# Mutations in a minibinder against a GIY-YIG domain-containing protein

The target is a GIY-YIG domain-containing protein from Candidatus Peregrinibacteria.

Target sequence: MLLRKSSCVSIKIAEMTDKKASIQGIYFIRNAKTGEMYVGSAKNIQKRLSAHIIDLVSGTHINPLLQESWEKFGPTSFAFGILEIVHAIEELSDKEISWIVKLDAVNNGFNVKSNQHKFRTHIKINPDTHWELEELELGSMNSTLANLLKYYRKHH

Starting binder sequence: DKKFKKILRKQLSKIFSEFNFDLSDEEIDELAKKIVKKAKKKIGGNKKKTKKLVKKILKAFRHFLKNFEYYGSSLFELLEEEEEEEEE

Modelled complex:
């Protein structure tokens, strides 16, 4: 089976954090029979995953693909866990998007593709280019790139 | 009712403690309330069926806390390794 290797790594959560502290980061829900995944982020992963469990067992999960898979394959086919612990709250959204792309969780999983205004990716640019873009004073990096693309399309 | 909810809180506390997940009394209470509310909404008014659904939820918590996983970047590396082996 394609994902035999991915199912053999598990560690206890206690080794990674203080037992009293909430875990902030990127989590997954995986159907081990199909390899399909749902990727999400949370300030408190334990609380977020608990809510998912309640909704799935109750048959009331808002994600219809995930709920349908859960009912078809049963709870014992699913695994829950952590992809990455993220200490800086401002990095949660970007890291979640990065994992969704890496794991193809929209096309071959349970994540819903956001519309174009909500879709995000990551690009690496050198510091000089980053500084030059900031000097344009067009707002956020997303806003700056959007305005530059608008200008290009208008003149080409 | 009060008796059922008290038993549910005790069971939740036991399950999470057994697997080294530390939840406060407030977090346990909030979780118990959510479980009962969700089960009542799904089942309607049948008290016996509602309790069965609550027990099913507790069984699921035990299962997933026992088998909780962490892959980190290892899962990504395994998927990349697989692509390289099977591509022409």

All structures and outcomes here are computed predictions, and none has been measured.

## Asn20Asp and Ile57Leu

Asn20Asp with Ile57Leu is predicted to be unfavorable for binding. Binder loop residue 20 moves from target Lys19 to Ala14, while Leu57, in helix 3, keeps target Val57 and adds Ile54. Binder Lys38 loses target Ile54, but these exchanges do not clearly explain the decline. The starting design remains the running best.

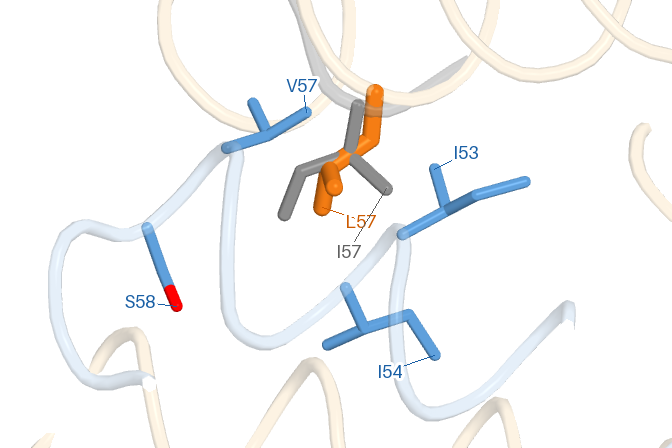
Ile57Leu beside target Ile54 and Val57, with the old side chain gray, the new one orange and target residues blue. Only one of the repeated predictions is pictured each time, with dashes for its possible hydrogen bonds; the text follows the consensus of the predictions, so the two can differ.

## Ala60Met and Glu85Gln

The predicted binding outlook for Ala60Met with Glu85Gln is negative. In helix 3, Met60 reaches target Val57 and Pro75, while Gln85 in helix 4 has no stable partner. Binder Leu53 and His63 lose target Val57 and Thr76, respectively, suggesting that the long methionine displaces neighboring packing.

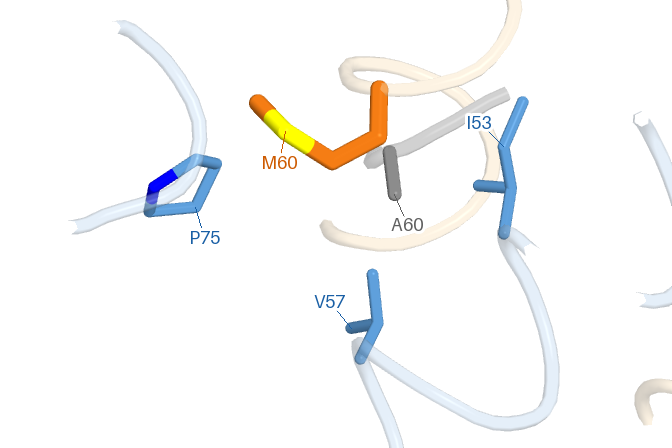
Ala60Met with target Ile53, Val57 and Pro75.

## Phe68Met and Ser73Glu

Put simply, Phe68Met and Ser73Glu are predicted to make the binder stick more tightly. Loop residue Met68 retains target Ile13, Leu49 and Phe80 and adds a backbone hydrogen bond to Ile13, perhaps because a flexible side chain settles more easily into this hydrophobic patch. In helix 4, Glu73 meets target Trp99 and forms a salt bridge with Lys102, where serine had no lasting contact. Either mutation could be responsible, and both are carried forward.

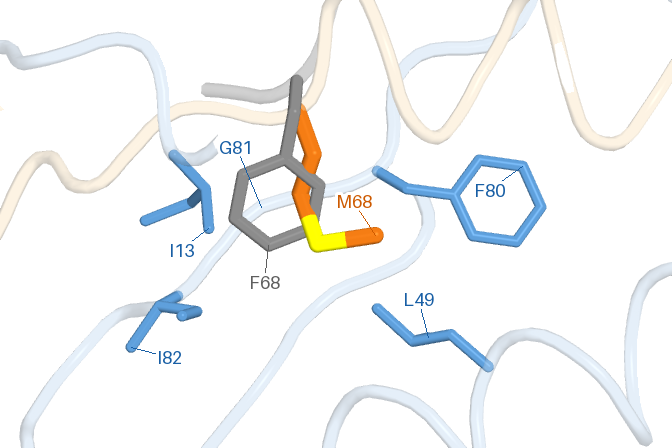
Phe68Met with target Ile13, Leu49 and Phe80.

## Asp22Pro and Phe64Met

Relative to the running best, Asp22Pro with Phe64Met is expected to benefit binding. Loop residue Pro22 gives up packing against target Lys20 and Ala21. Met64, in helix 3, keeps target Ile53 and Phe80 but trades Trp70, Pro75 and Phe78 for Leu49. The binder shifts, and its His63 hydrogen-bonds to the backbone of target Phe78. Removing the ring may let the helix seat better, although proline could also contribute. Both mutations are carried forward.

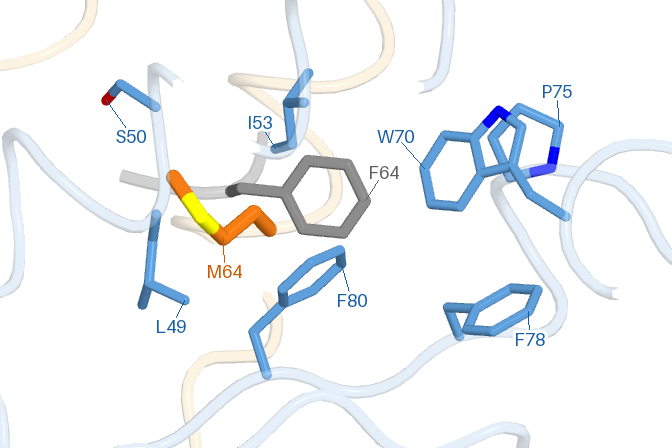
Phe64Met with target Leu49, Ile53, Trp70 and Phe80.

## Glu30Gln and Glu69Arg

With Glu30Gln and Glu69Arg, the modelled grip is about the same, so neither is kept. Gln30, in helix 2, replaces a salt bridge to target Lys47 with a hydrogen bond. On the binder's strand, Arg69 loses salt bridges to target Lys5 and Arg30 and approaches the like-charged Lys12. The binder repositions, and a new backbone hydrogen bond from its Tyr70 to target Ile11 may compensate.

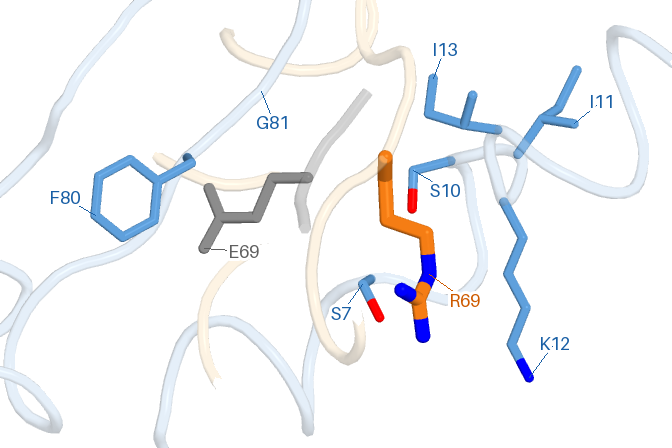
Glu69Arg with target Ser10, Ile11 and Lys12.

## Ala60Ile and Leu75Gln

When Ala60Ile and Leu75Gln are tried, predicted binding drops. Ile60 gains target Ile53, Trp70 and Pro75, but polar Gln75 in helix 4 abandons the hydrophobic contacts that leucine made with target Val9 and Ile13. The binder also shifts, parting its Ile57 from target Ile54. The lost packing may outweigh the gain, and the mutant is set aside.

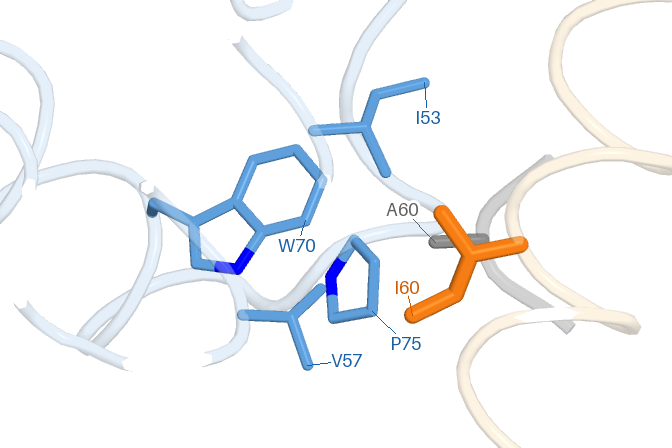
Ala60Ile with target Ile53, Trp70 and Pro75.

## Ile35His and Met68Glu

Ile35His with Met68Glu is predicted to be strongly unfavorable for binding. His35, in helix 2, keeps target Ile54 and hydrogen-bonds to Ser58. Glu68, however, leaves target Leu49, Phe80 and Gly81, plausibly because burying a charge there is costly. In the altered arrangement, binder Lys34 also loses its salt bridge to target Asp55.

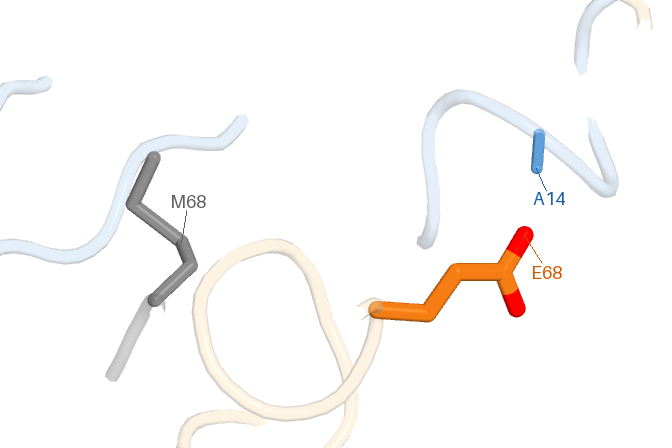
Met68Glu near target Ala14, with the old binder laid onto the new pose.

## Leu23Val and Glu30Arg

The computed binding outlook for Leu23Val with Glu30Arg is neutral, and neither is retained. Loop residue Val23 rests against target Gln46 as leucine did. Arg30 turns the salt bridge with target Lys47 into a close pair of positive charges. As with Glu30Gln, this suggests that the bridge is dispensable.

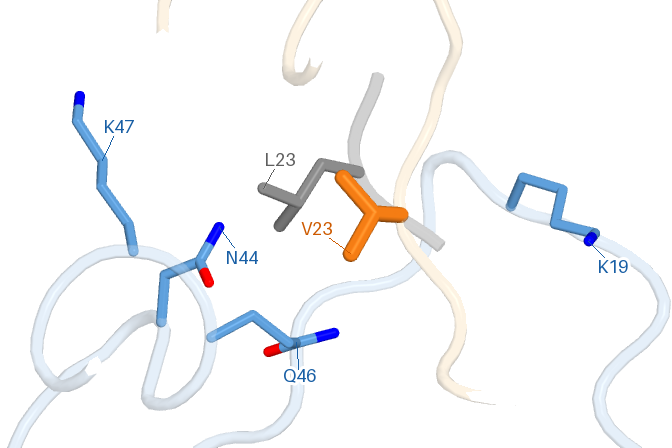
Leu23Val with target Gln46 and Lys47.

## Phe61Thr and Met68Gln

Phe61Thr and Met68Gln are predicted to make the binder stick far less tightly. The phenylalanine in helix 3 covered target Ser50, Ile53 and Ile54, whereas the small threonine only grazes that helix. Gln68 keeps target Phe80 and hydrogen-bonds to the Ile13 backbone, but loses Leu49 as the binder moves. Both mutations remove hydrophobic packing, the likely cause, though their shares cannot be separated.

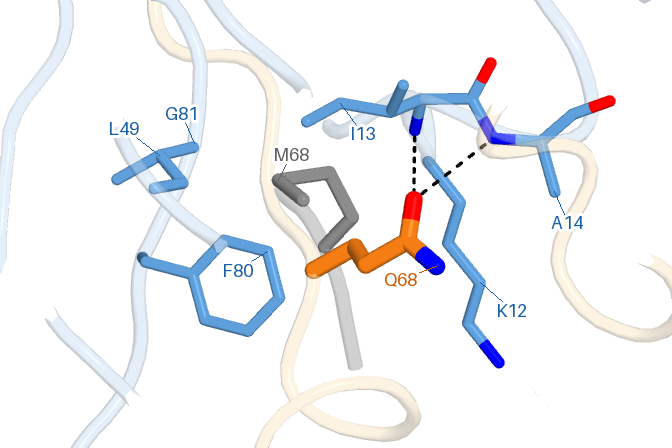
Met68Gln with target Lys12, Ile13, Leu49 and Phe80.

## Leu12Ile and Glu27Asp

Compared with the running best, Leu12Ile with Glu27Asp is expected to benefit binding. In helix 2, the shorter Asp27 keeps the hydrogen bond to target Asn44 and adds packing and a salt bridge with Lys47. Nearby, binder Leu31 gains target Ile54. A better-placed carboxylate is a plausible explanation, since residue 12 in helix 1 makes no lasting target contact, but an indirect effect of Ile12 remains possible. Both mutations are carried forward.

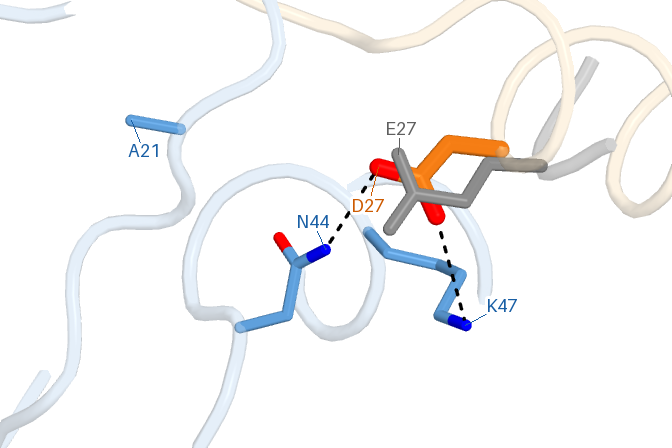
Glu27Asp with target Asn44 and Lys47.

## Ile57Ser and Glu69Phe

With Ile57Ser and Glu69Phe, the modelled grip is worse. Small, polar Ser57 gives up packing against target Ile54 and Val57. Phe69 meets target Leu3 and Ser10 in a shifted complex, but loses the salt bridge to Arg30 and the backbone bond to Phe80. Because the Glu69Arg mutant tolerates those same losses, position 57 is the likelier cause.

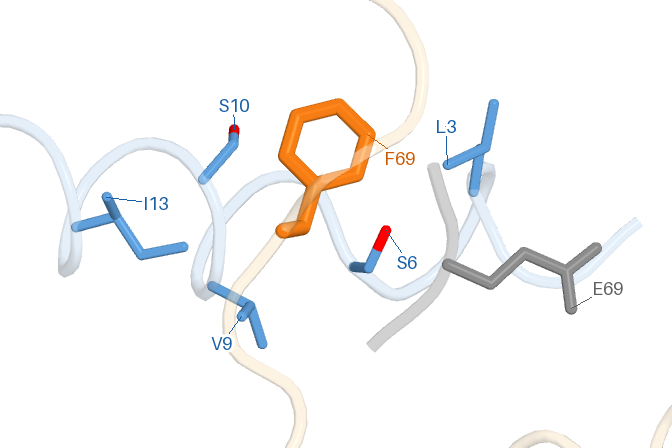
Glu69Phe near target Leu3 and Ser10, with the old binder laid onto the new pose.

## Leu53Ile and Lys56Leu

When Leu53Ile and Lys56Leu are tried, predicted binding holds steady, and the running best is unchanged. Binder residue 53 loosens its contact with target Val57, which residue 56 only brushes before and after. These helix 3 positions appear peripheral.

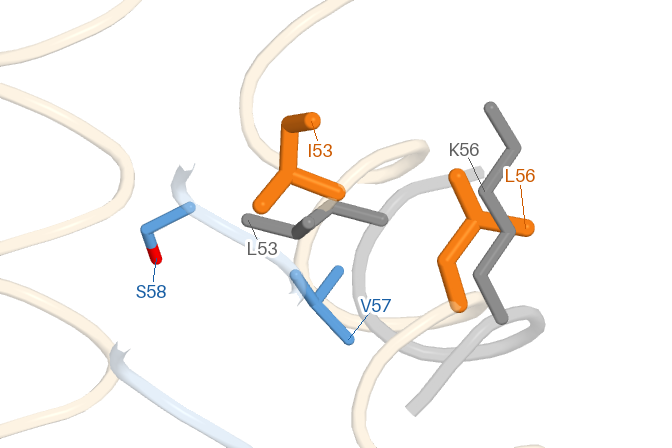
Leu53Ile and Lys56Leu with target Val57 and Ser58.

## Lys34Asp and Ile35Ala

Lys34Asp with Ile35Ala is predicted to be neutral for binding and is not kept. In helix 2, Asp34 loses packing against target Ala51 and Ile54 and places a negative charge beside Asp55, formerly its salt-bridge partner. Ala35 still touches target Ile54. The contacts do not explain why these losses cost so little.

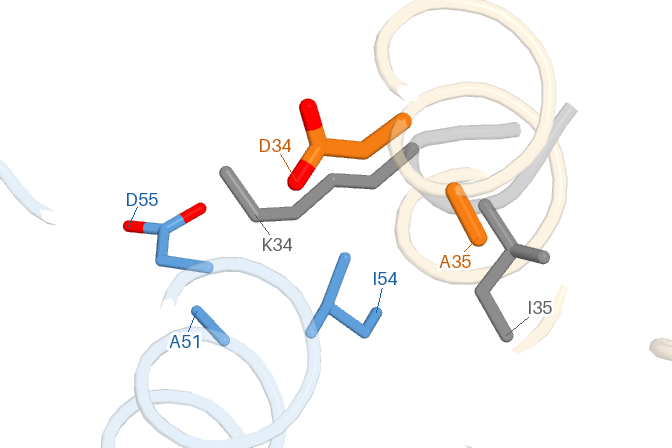
Lys34Asp and Ile35Ala with target Ala51, Ile54 and Asp55.

## Ala60Val and Glu77Asp

The predicted binding outlook for Ala60Val with Glu77Asp is neutral, so neither is adopted. Val60 nestles against target Ile53, Val57, Trp70 and Pro75, while residue 77 in helix 4 loses a marginal contact with target Ile85. Valine seems to fit, but its extra packing brings no evident gain.

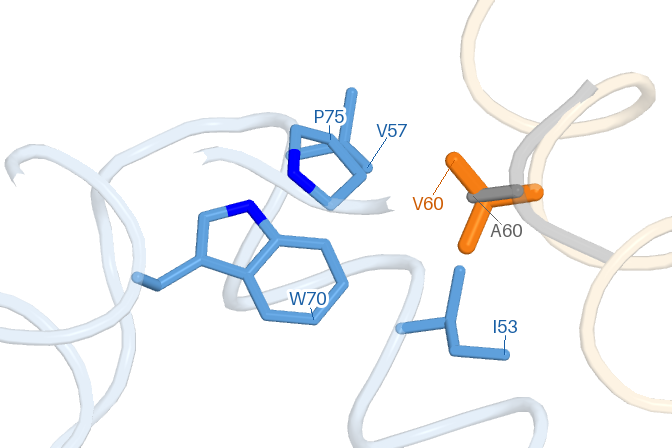
Ala60Val with target Ile53, Val57, Trp70 and Pro75.

## Glu80Leu and Glu88Asn

Relative to the running best, Glu80Leu with Glu88Asn is expected to be neutral for binding, and neither is retained. Binder positions 80, in helix 4, and 88, at the chain's end, lack stable target contacts before and after, which probably explains their tolerance.

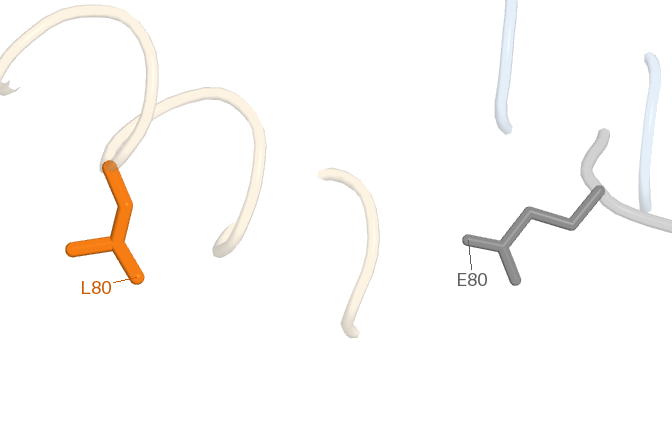
Glu80Leu, with the old binder laid onto the new pose and no target residue close enough to draw.

## Leu31Thr and Ala60Val

With Leu31Thr and Ala60Val, the modelled grip is about the same, and the running best stands. Thr31, in helix 2, largely withdraws from target Ser50 and Ile54, while Val60 again reaches target Trp70 and Pro75. Since the other Val60 mutant is also neutral, both effects may simply be small.

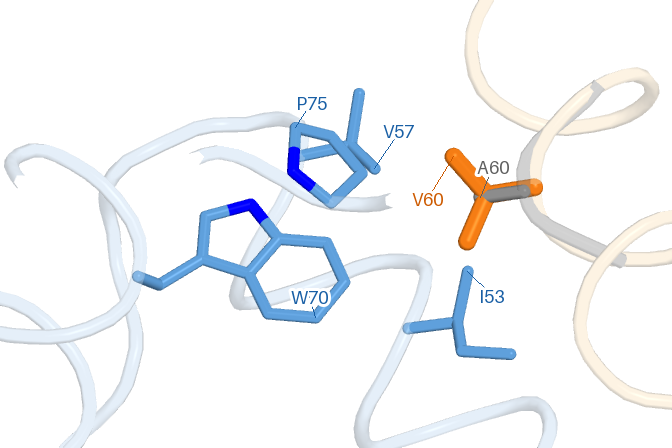
Ala60Val beside target Ile53, Val57, Trp70 and Pro75.

## Tyr71Leu and Phe76Ala

When Tyr71Leu and Phe76Ala are tried, computed binding holds steady, and neither is kept. Although the binder shifts, strand residue Leu71 preserves the backbone hydrogen bond to target Ile82 and packing against Met1 and Leu83, so the aromatic ring seems unnecessary. Position 76, in helix 4, has no persistent partner in either form.

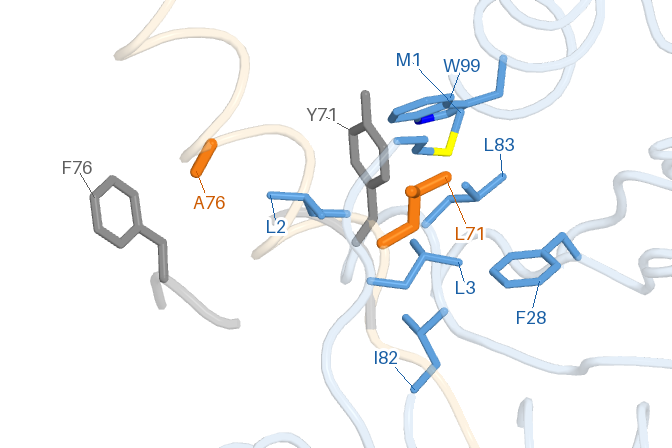
Tyr71Leu and Phe76Ala with target Met1, Phe28, Ile82 and Leu83.

## Leu23Met and Glu30Asp

Leu23Met with Glu30Asp is predicted to be neutral for binding and is not adopted. Met23 still lies against target Gln46, and Asp30 keeps the salt bridge to target Lys47. Both mutations conserve the local chemistry, consistent with the outcome.

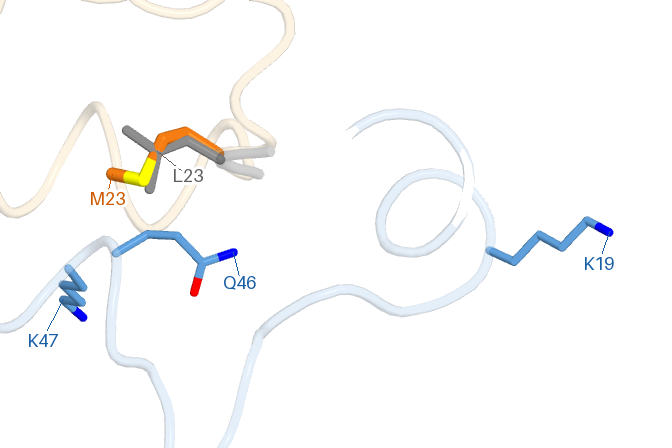
Leu23Met with target Lys19, Gln46 and Lys47.

## The overall best design

The best design carries Leu12Ile, Asp22Pro, Glu27Asp, Phe64Met, Phe68Met and Ser73Glu. It is predicted to bind far better than the starting design, with a confidently modelled interface.

Final sequence: DKKFKKILRKQISKIFSEFNFPLSDEDIDELAKKIVKKAKKKIGGNKKKTKKLVKKILKAFRHMLKNMEYYGESLFELLEEEEEEEEE

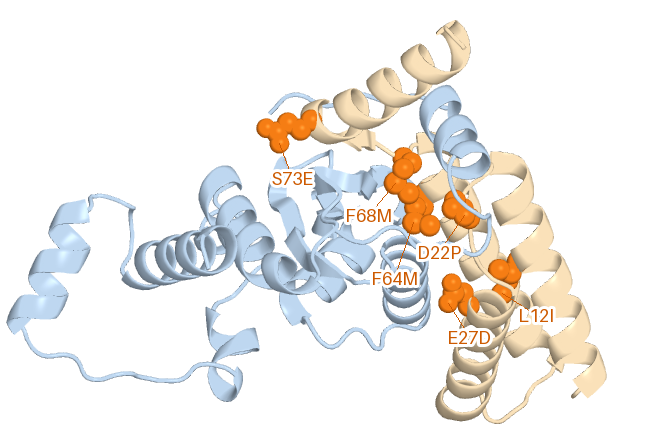
The final complex, with the target pale blue, the binder pale orange and side chains that differ from the start as orange spheres.

## What this target wants from a binder

The predictions favor a hydrophobic center, with binder Ile57 and Phe61 against the target helix bearing Ile53, Ile54 and Val57, and flexible methionines at 64 and 68 against target Leu49 and Phe80. Alongside it, binder residues 69 to 71 pair with the target backbone around Ile82 and tolerate some side-chain variation, while binder Leu75 covers target Val9.

At the polar edge, the favored design places Asp27 against target Asn44 and Lys47, whereas the salt bridges from binder positions 30 and 34 appear dispensable. Binder Glu73 ends up near the like-charged target Glu84, without its earlier bridge, so its value is uncertain.

The predictions argue against polar or charged replacements at binder positions 57, 61, 68 and 75, and favor alanine or valine over larger residues at 60. Even the mutant with leucine at 57 fares worse. Because every mutant pairs two mutations, these preferences for individual positions remain inferences.